# Antibody variants against an archaeal DUF2249 domain-containing protein

Target sequence: MERLDVRGLPHPERPPLVMKKLQEHGELELIVEVEPKPLMAMLKEKGYVCESKFDGEKWIVRIRRA

Starting antibody Fv: VH: QVQLQESGPGLVKPSETLSLTCTVSGGSVSNSKYGWGWIRQPPGKGLEWIGSIYAYGLTVYNPSLKSRVTISVDTSKNQFSLKMNSMTAADTAVYYCARLSAVIVNPLTDSFSYYIAYWGQGTLVTVSS VL: QSALTQPPSVSGAPGQRVAISCTGSSAYIGEDYAVHWYQQLPRTAPKLLIYGNSKRASGVPDRFSGSQSGTSASLVITGLQPEDEADYFCQSENSSTMINVFGTGTKVTVL

Here is the predicted structure of the unmutated complex.
Amino acid sequence: MERLDVRGLPHPERPPLVMKKLQEHGELELIVEVEPKPLMAMLKEKGYVCESKFDGEKWIVRIRRA
Amino acid sequence: QVQLQESGPGLVKPSETLSLTCTVSGGSVSNSKYGWGWIRQPPGKGLEWIGSIYAYGLTVYNPSLKSRVTISVDTSKNQFSLKMNSMTAADTAVYYCARLSAVIVNPLTDSFSYYIAYWGQGTLVTVSS
Amino acid sequence: QSALTQPPSVSGAPGQRVAISCTGSSAYIGEDYAVHWYQQLPRTAPKLLIYGNSKRASGVPDRFSGSQSGTSASLVITGLQPEDEADYFCQSENSSTMINVFGTGTKVTVL
């Protein structure tokens, strides 16, 4: 699964980059500082399934086509 | 300083397609920080957002218009464009192009909001037989 | 209510304070949503006044201020000047859908 760590990237630049990676790879493991609820809601509307978990240090969001 | 200029026909016949172009100067249409939007205003009425395009071709459209709207970017000309199919008299309006900037709203929920930092001067499009 | 509602008009004498409300549902105004404000002088393009609820755009005088509480936002003009006579629009963007909406607009008249 393609992995993308966006910690430190400005928040408005994250959705376009995530969508690009999903178009290229079909699935993605996203690493972020804060659970990205707005982005996950947008992805679900676009037909993706998102699963997020906190590992004690960071949020990991696994995204795949439904 | 970025400047935006709309260009295209001022008159469109009913059922035909509107095609407008916004030329960007003083900045790059490819800059991933910004969105590029279209807004319209019927004479004497309020503002209506049509849609926006972001980096990598991400588009978002007004749900009431999305079935007939396409926004695209031409990086070689530093332009972005609006196509709107099936024009009617109700589509007569001043059309504005815009550059959108983002602000963080709530860092605890990773929420942000785009606002329109720069507007074009607007171009009147009349739909008439 | 899915739209942003503004009073159709407000008025004041020079030097007075006027306030413009922008009221919506929690889908557009709240902790995760910001309200932005635009001034439109007659026969001109709109211009940014306030973004992020309360931040003034470059060159905007201190007499313009914005605030947000609950499902309502407010633009306040103190020390009203004749050149403040214009239409004012609020705008919000749903951060989850990135769908934008403008308020119904308010005409400010300087008496």
């Amino acid at each position: 699964m393609e992995r993308l760590d966006v910690r430190g990237l400005p928040h408005p630049e994250r959705p376009p980059l995530v969508m690009k990676k999903l178009q290229e790879h079909g699935e993605l493991e996203l690493i972020v500082e804060v659970e990205p609820k707005p982005l996950m809601a947008m992805l679900k509307e676009k037909g993706y399934v998102c699963e997020s978990k906190f590992d004690g240090e960071k949020w990991i969001v696994r995204i795949r086509r439904a | 300083q970025v400047q935006l200029q709309e260009s295209g026909p001022g008159l469109v016949k009913p059922s035909e397609t509107l095609s407008l172009t916004c030329t960007v100067s003083g900045g790059s249409v490819s800059n991933s920080k910004y969105g590029w939007g279209w807004i319209r205003q019927p004479p004497g009425k309020g503002l209506e957002w049509i849609g926006s395009i972001y980096a990598y071709g991400l588009t978002v459209y007004n749900p009431s218009l999305k079935s007939r709207v396409t926004i695209s970017v031409d990086t070689s000309k530093n332009q972005f464009s609006l196509k709107m199919n099936s024009m009617t008299a109700a589509d007569t309006a001043v059309y504005y192009c815009a550059r959108l900037s983002a602000v963080i709203v709530n860092p605890l929920t990773d929420s942000f909001s785009y606002y329109i930092a720069y507007w074009g001067q607007g171009t009147l499009v009349t739909v008439s037989s | 209510q899915s739209a942003l509602t503004q009073p159709p008009s407000v008025s004041g004498a020079p030097g007075q304070r006027v306030a413009i409300s922008c009221t919506g549902s929690s889908a557009y105004i709240g902790e995760d949503y910001a309200v932005h404000w635009y001034q439109q002088l007659p026969r001109t393009a709109p211009k940014l006044l306030i973004y992020g609820n309360s931040k003034r755009a470059s060159g905007v005088p201190d007499r313009f201020s914005g605030s947000q509480s609950g499902t309502s936002a407010s633009l306040v003009i103190t020390g009203l000047q004749p050149e403040d006579e214009a239409d004012y629009f609020c705008q919000s963007e749903n951060s989850s859908t990135m769908i934008n909406v403008f308020g119904t607009g308010t005409k400010v008249t300087v008496l």

All structures and binding outcomes here are computed predictions, not measurements.

## CDR-H2 and the helix at P16

H:A55S is predicted to lower affinity sharply. (H: and L: mark the antibody's heavy and light chains, each numbered sequentially; residues without a prefix are the target's.) The alanine rests against P16, whereas the serine variant yields no reliable pose. A hydroxyl may be poorly accommodated beside the nonpolar proline ring, but there are no new contacts to check that against.

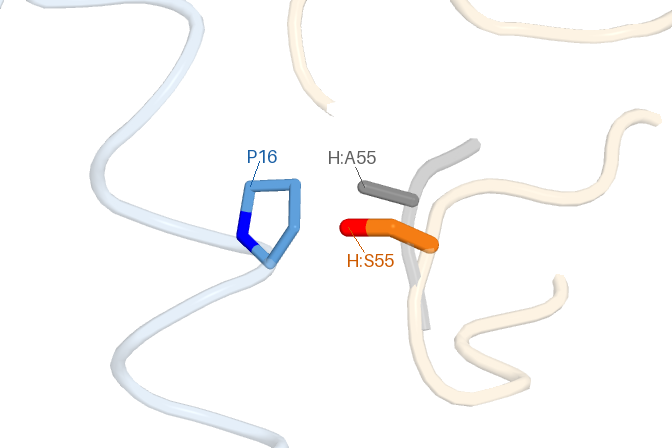
H:A55S beside target P16, with the old side chain in gray, the new one in orange and the target in blue, as in all close-ups. Here and below, any dashes link polar atoms that lie close in one sampled model; the discussion ignores those that don't recur across predictions.

With H:L58F, predicted binding improves. Leucine packs against P16, and phenylalanine keeps that contact while reaching M19, although H:A55 loses its hold on P16. The broader ring probably covers more of this hydrophobic helix face. This variant becomes the parent sequence.

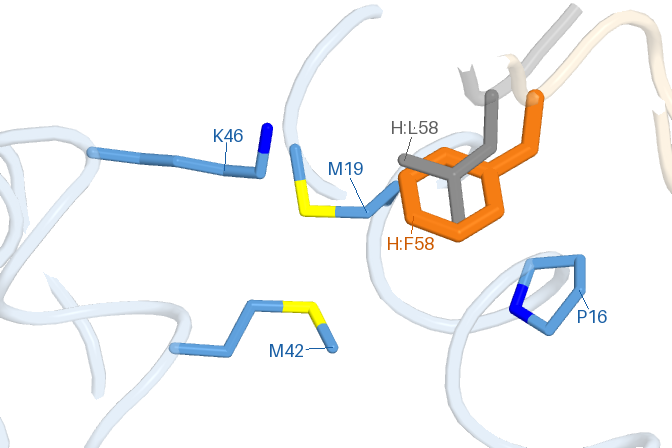
H:L58F with target P16, M19, M42 and K46.

## The CDR3 loops around H11, P12 and K37

H:T109S leaves predicted affinity essentially unaltered. This CDR-H3 threonine only grazes E35, K37 and P38, while serine packs against K37 and forms a backbone-to-backbone hydrogen bond with it. The closer contact brings no evident benefit, and threonine stays.

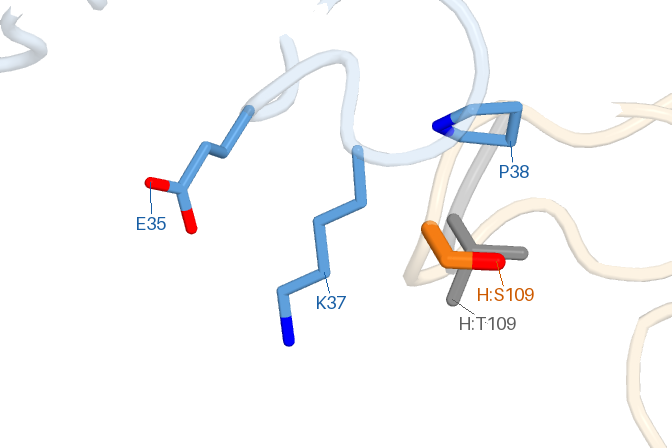
H:T109S with target E35, K37 and P38.

After H:F112D, H:Y114R and L:S96Y together, the binder is expected to bind more loosely. In CDR-H3, H:F112 lies against H11, P12 and P15, and H:Y114 against P12; their charged replacements hardly reach the target, and H:D110 stops packing against H11. In CDR-L3, tyrosine turns a glancing contact into packing against P38 and A41. Losing the aromatic cover may outweigh that gain, but the three effects cannot be separated. None is kept.

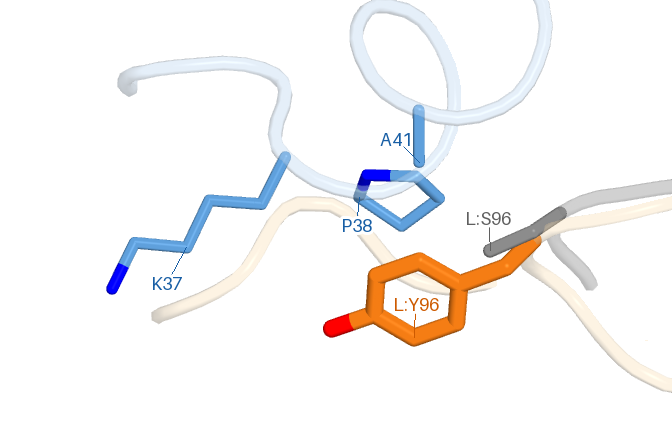
L:S96Y with target K37, P38 and A41.

H:A102L, also in CDR-H3, lowers predicted affinity severely. Alanine sits against P12, and leucine touches both P12 and H11. H:A55 regains P16, but H:D110 loses its packing against H11, and H:F112 loses both H11 and P12. The larger side chain seems to crowd out its neighbors, so alanine stays.

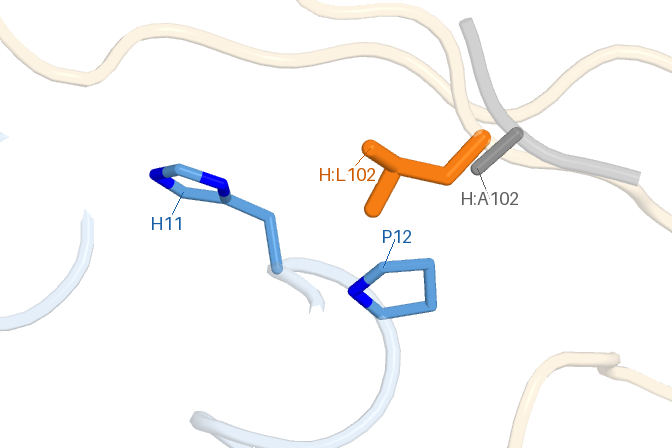
H:A102L with target H11 and P12.

## CDR-H2 along P16 to K20

With H:F58N, predicted binding deteriorates drastically. The phenylalanine covers P16 and M19, and with asparagine the complex can no longer be placed with confidence. A short polar amide is presumably a poor match for a surface that accepts leucine and phenylalanine. The parent sequence is unchanged.

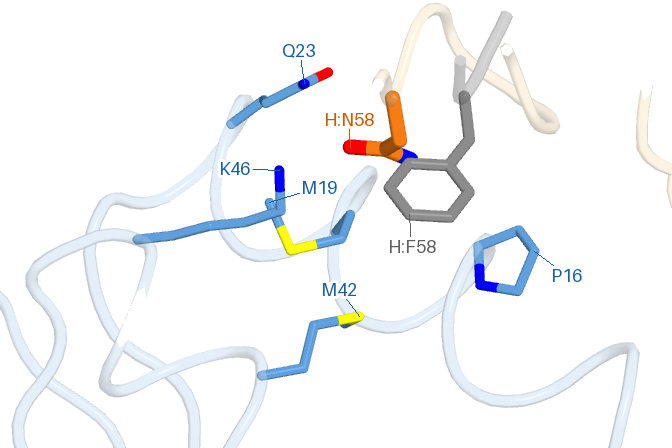
H:F58N with target P16, M19, Q23, M42 and K46.

Predicted affinity is compromised by H:Y56L. Leucine meets the same residues as tyrosine, namely P16, L17 and K20, while H:T109 gains packing against K37 and H:D110 loses it against H11. These contacts do not clearly explain the drop, though a flat ring may fit along the helix better than a branched chain. Tyrosine is retained.

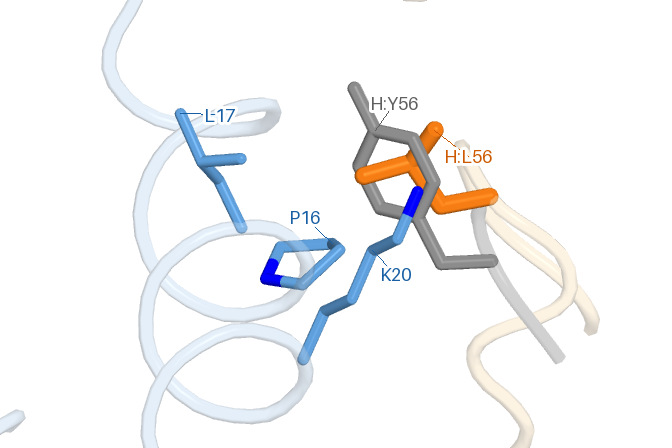
H:Y56L with target P16, L17 and K20.

After H:Y56T, the binder is expected to bind far more loosely. Threonine keeps P16 and K20 but loses L17, and a new contact between H:Y54 and P16 does not make up the difference. Being smaller and more polar than leucine, threonine probably leaves more of the hydrophobic patch uncovered. It too is dropped.

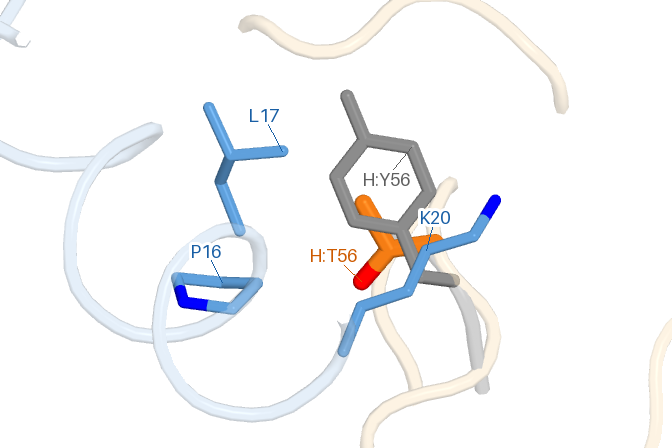
H:Y56T with target P16, L17 and K20.

## CDR-H1 at E13

H:S32T raises predicted affinity. Both serine and threonine hydrogen-bond to E13, so the polar contact is preserved. Elsewhere, H:I104 shifts from H11 to P12, and L:S96 settles against P38. The added methyl may steady the loop and slightly adjust how the antibody sits, though it makes no new contact itself. The mutation joins the parent sequence.

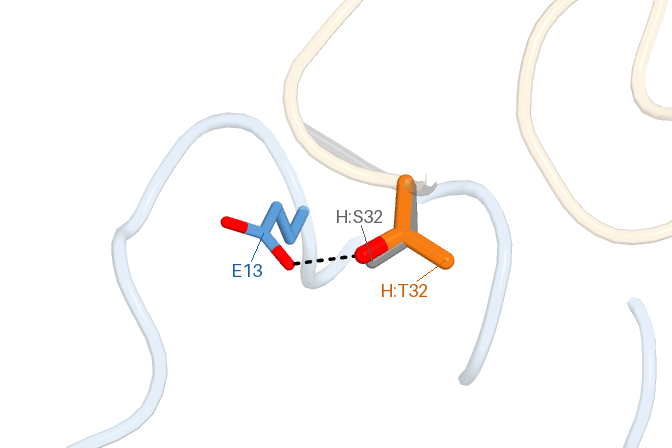
H:S32T with target E13.

## CDR-H3 and the light-chain loops

With H:P107R, H:L108E and L:S96E combined, predicted binding deteriorates. The two CDR-H3 positions only brush V34, before and after. The light-chain glutamate adds A41 to serine's contact with P38, and H:F58 gains M42, but H:I104 loses P12. Removing a proline could loosen the loop, and a carboxylate is an awkward partner for proline and alanine, but neither explanation is tested alone. All three mutations are discarded.

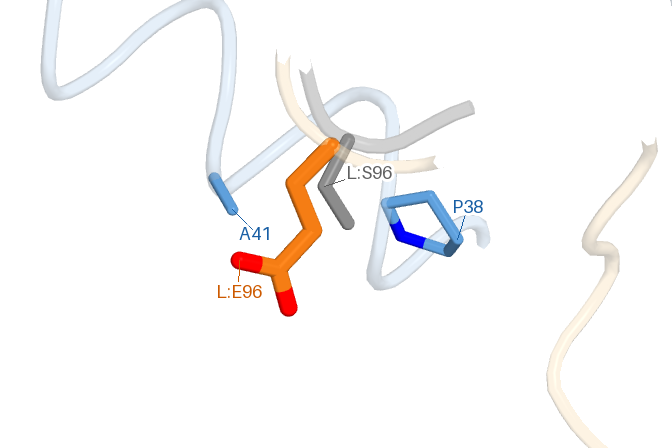
L:S96E with target P38 and A41.

The combination of H:Y114F, L:A34V and L:E93S improves predicted affinity. Phenylalanine packs against P12 as tyrosine does, so the hydroxyl appears dispensable. The light-chain positions, in CDR-L1 and CDR-L3, have no persistent target contact before or after.

The contact changes lie elsewhere: H:T32 now packs against E13, H:Y56 hydrogen-bonds to it, and H:K33 reaches P10. Meanwhile H:I104 loses P12, and H:F112 loses P12 and P15. This suggests a shift toward CDR-H1 and CDR-H2 that cannot be credited to any one mutation. All three enter the parent sequence.

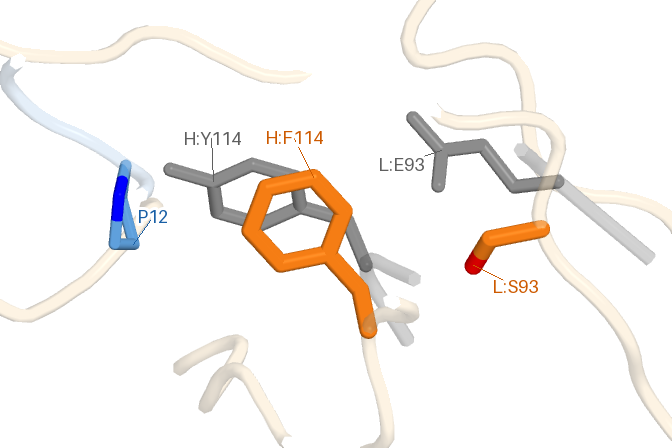
H:Y114F and L:E93S, shown with target P12.

After L:Y28D, the binder is expected to bind much as before. Neither residue at this CDR-L1 position makes a lasting contact with the target, which likely explains why so large a chemical change matters so little. The tyrosine stays.

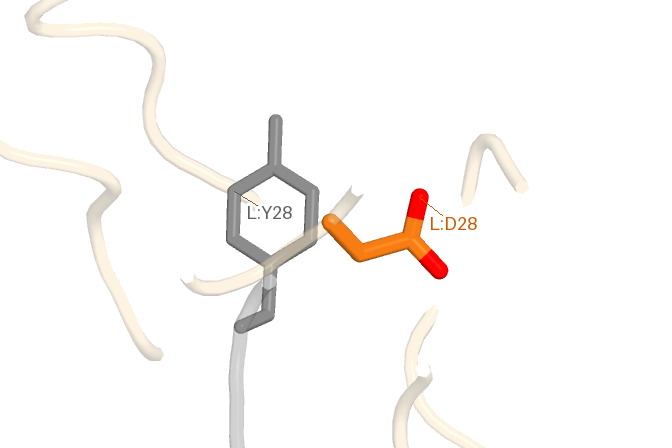
L:Y28D, with the old binder superposed on the new pose and no target residue close enough to draw.

## CDR-H2 between E13 and K20

H:Y56I lowers predicted affinity. In this parent sequence, tyrosine hydrogen-bonds to E13 and packs against E13, P16, L17 and K20. Isoleucine retains only K20, although H:A55 regains P16. As with leucine and threonine, the likely shortcoming is that a smaller side chain cannot span the helix as the ring does. Tyrosine is kept.

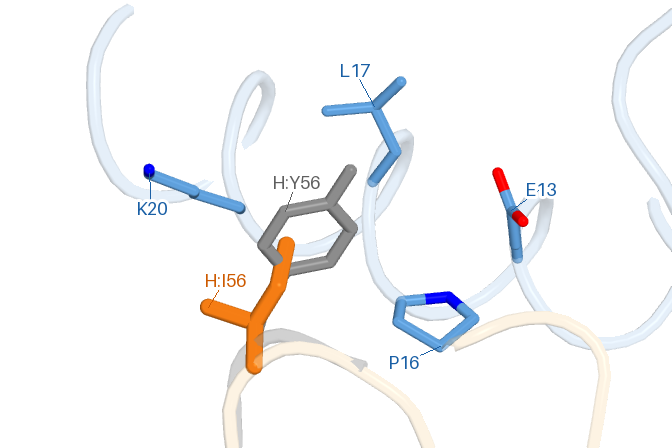
H:Y56I with target E13, P16, L17 and K20.

## CDR-H3 at K37 and H11

When H:T109S is tried in the current parent sequence, predicted binding is again about unchanged. Threonine now already packs against K37 and makes the backbone hydrogen bond, and serine does the same. A main-chain bond has no obvious need for the methyl group. The mutation is not adopted.

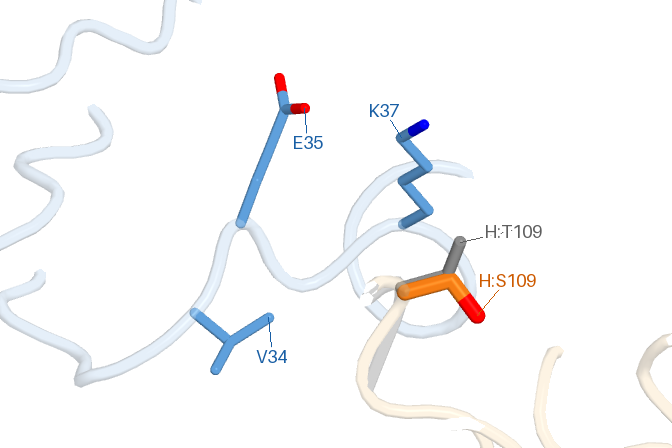
H:T109S with target V34, E35 and K37.

Predicted affinity is also largely unaltered by H:F112V. By now the phenylalanine packs only against H11, and valine maintains that contact. L:S95 gains P38, while H:D110 loses its packing against H11. A smaller hydrophobic side chain seems sufficient in this background, but it offers no advantage, so phenylalanine remains.

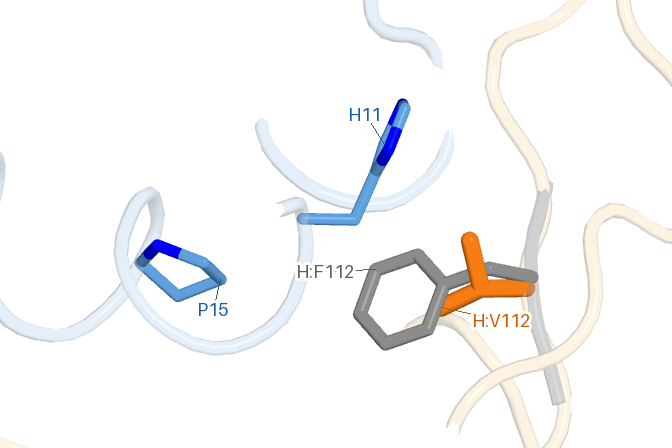
H:F112V with target H11 and P15.

## CDR-H2 facing M19 and M42

After H:F58M, the binder is expected to bind about as tightly. Methionine keeps P16 and trades M19 for M42. H:A55 regains P16 and H:F112 regains P12, while H:D110 loses its packing against H11. A long, flexible hydrophobic chain apparently covers this patch about as well as the ring. The parent sequence keeps phenylalanine.

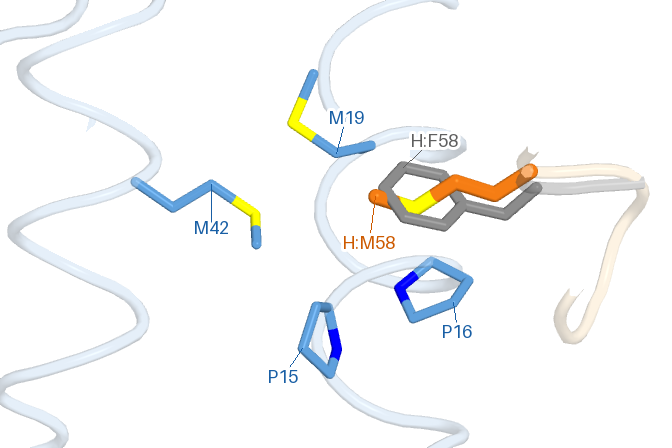
H:F58M with target P15, P16, M19 and M42.

## The whole interface

The best design carries H:S32T, H:L58F, H:Y114F, L:A34V and L:E93S. It is predicted to bind far better than the starting antibody, and its interface is modelled with confidence.

Final sequence: VH: QVQLQESGPGLVKPSETLSLTCTVSGGSVSNTKYGWGWIRQPPGKGLEWIGSIYAYGFTVYNPSLKSRVTISVDTSKNQFSLKMNSMTAADTAVYYCARLSAVIVNPLTDSFSFYIAYWGQGTLVTVSS VL: QSALTQPPSVSGAPGQRVAISCTGSSAYIGEDYVVHWYQQLPRTAPKLLIYGNSKRASGVPDRFSGSQSGTSASLVITGLQPEDEADYFCQSSNSSTMINVFGTGTKVTVL

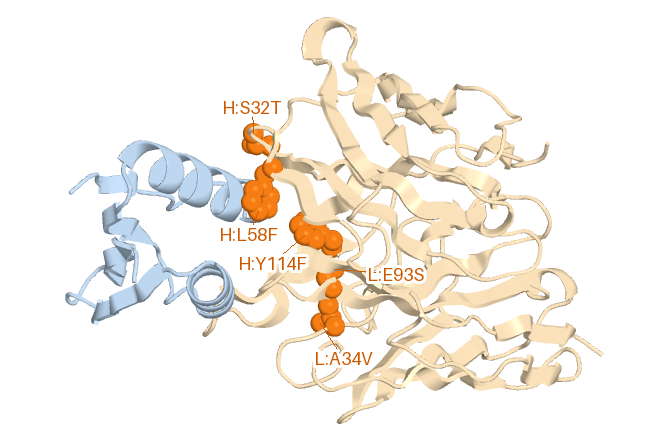
The final complex, with the target in pale blue, the binder in pale orange and side chains that differ from the start as orange spheres.

The predictions favor broad hydrophobic coverage of the helix around P16, with hydrogen bonds to E13 and H11. Position H:56 does best with tyrosine, which spans E13, P16, L17 and K20. Position H:58 prefers a large nonpolar side chain, either phenylalanine or methionine. At H:32, threonine is favored over serine as the partner for E13, with H:K33 alongside at P10.

Around H11 and P12, the favored arrangement is a small alanine at H:102 among hydrophobic neighbors: H:I104, phenylalanine or valine at H:112, and an aromatic at H:114. H:D110 supplies the hydrogen bond to H11, although its side chain is never varied. At K37, H:109 bonds through its backbone and accepts threonine or serine. The light chain contributes L:S96 against P38 and L:M98 against P15 and M42.

The models argue against serine at H:55, smaller side chains at H:56, asparagine at H:58 and added bulk at H:102. Charged replacements at H:107, H:108, H:112, H:114 and L:96 also warrant caution, though they fare poorly in combinations and are never assessed singly.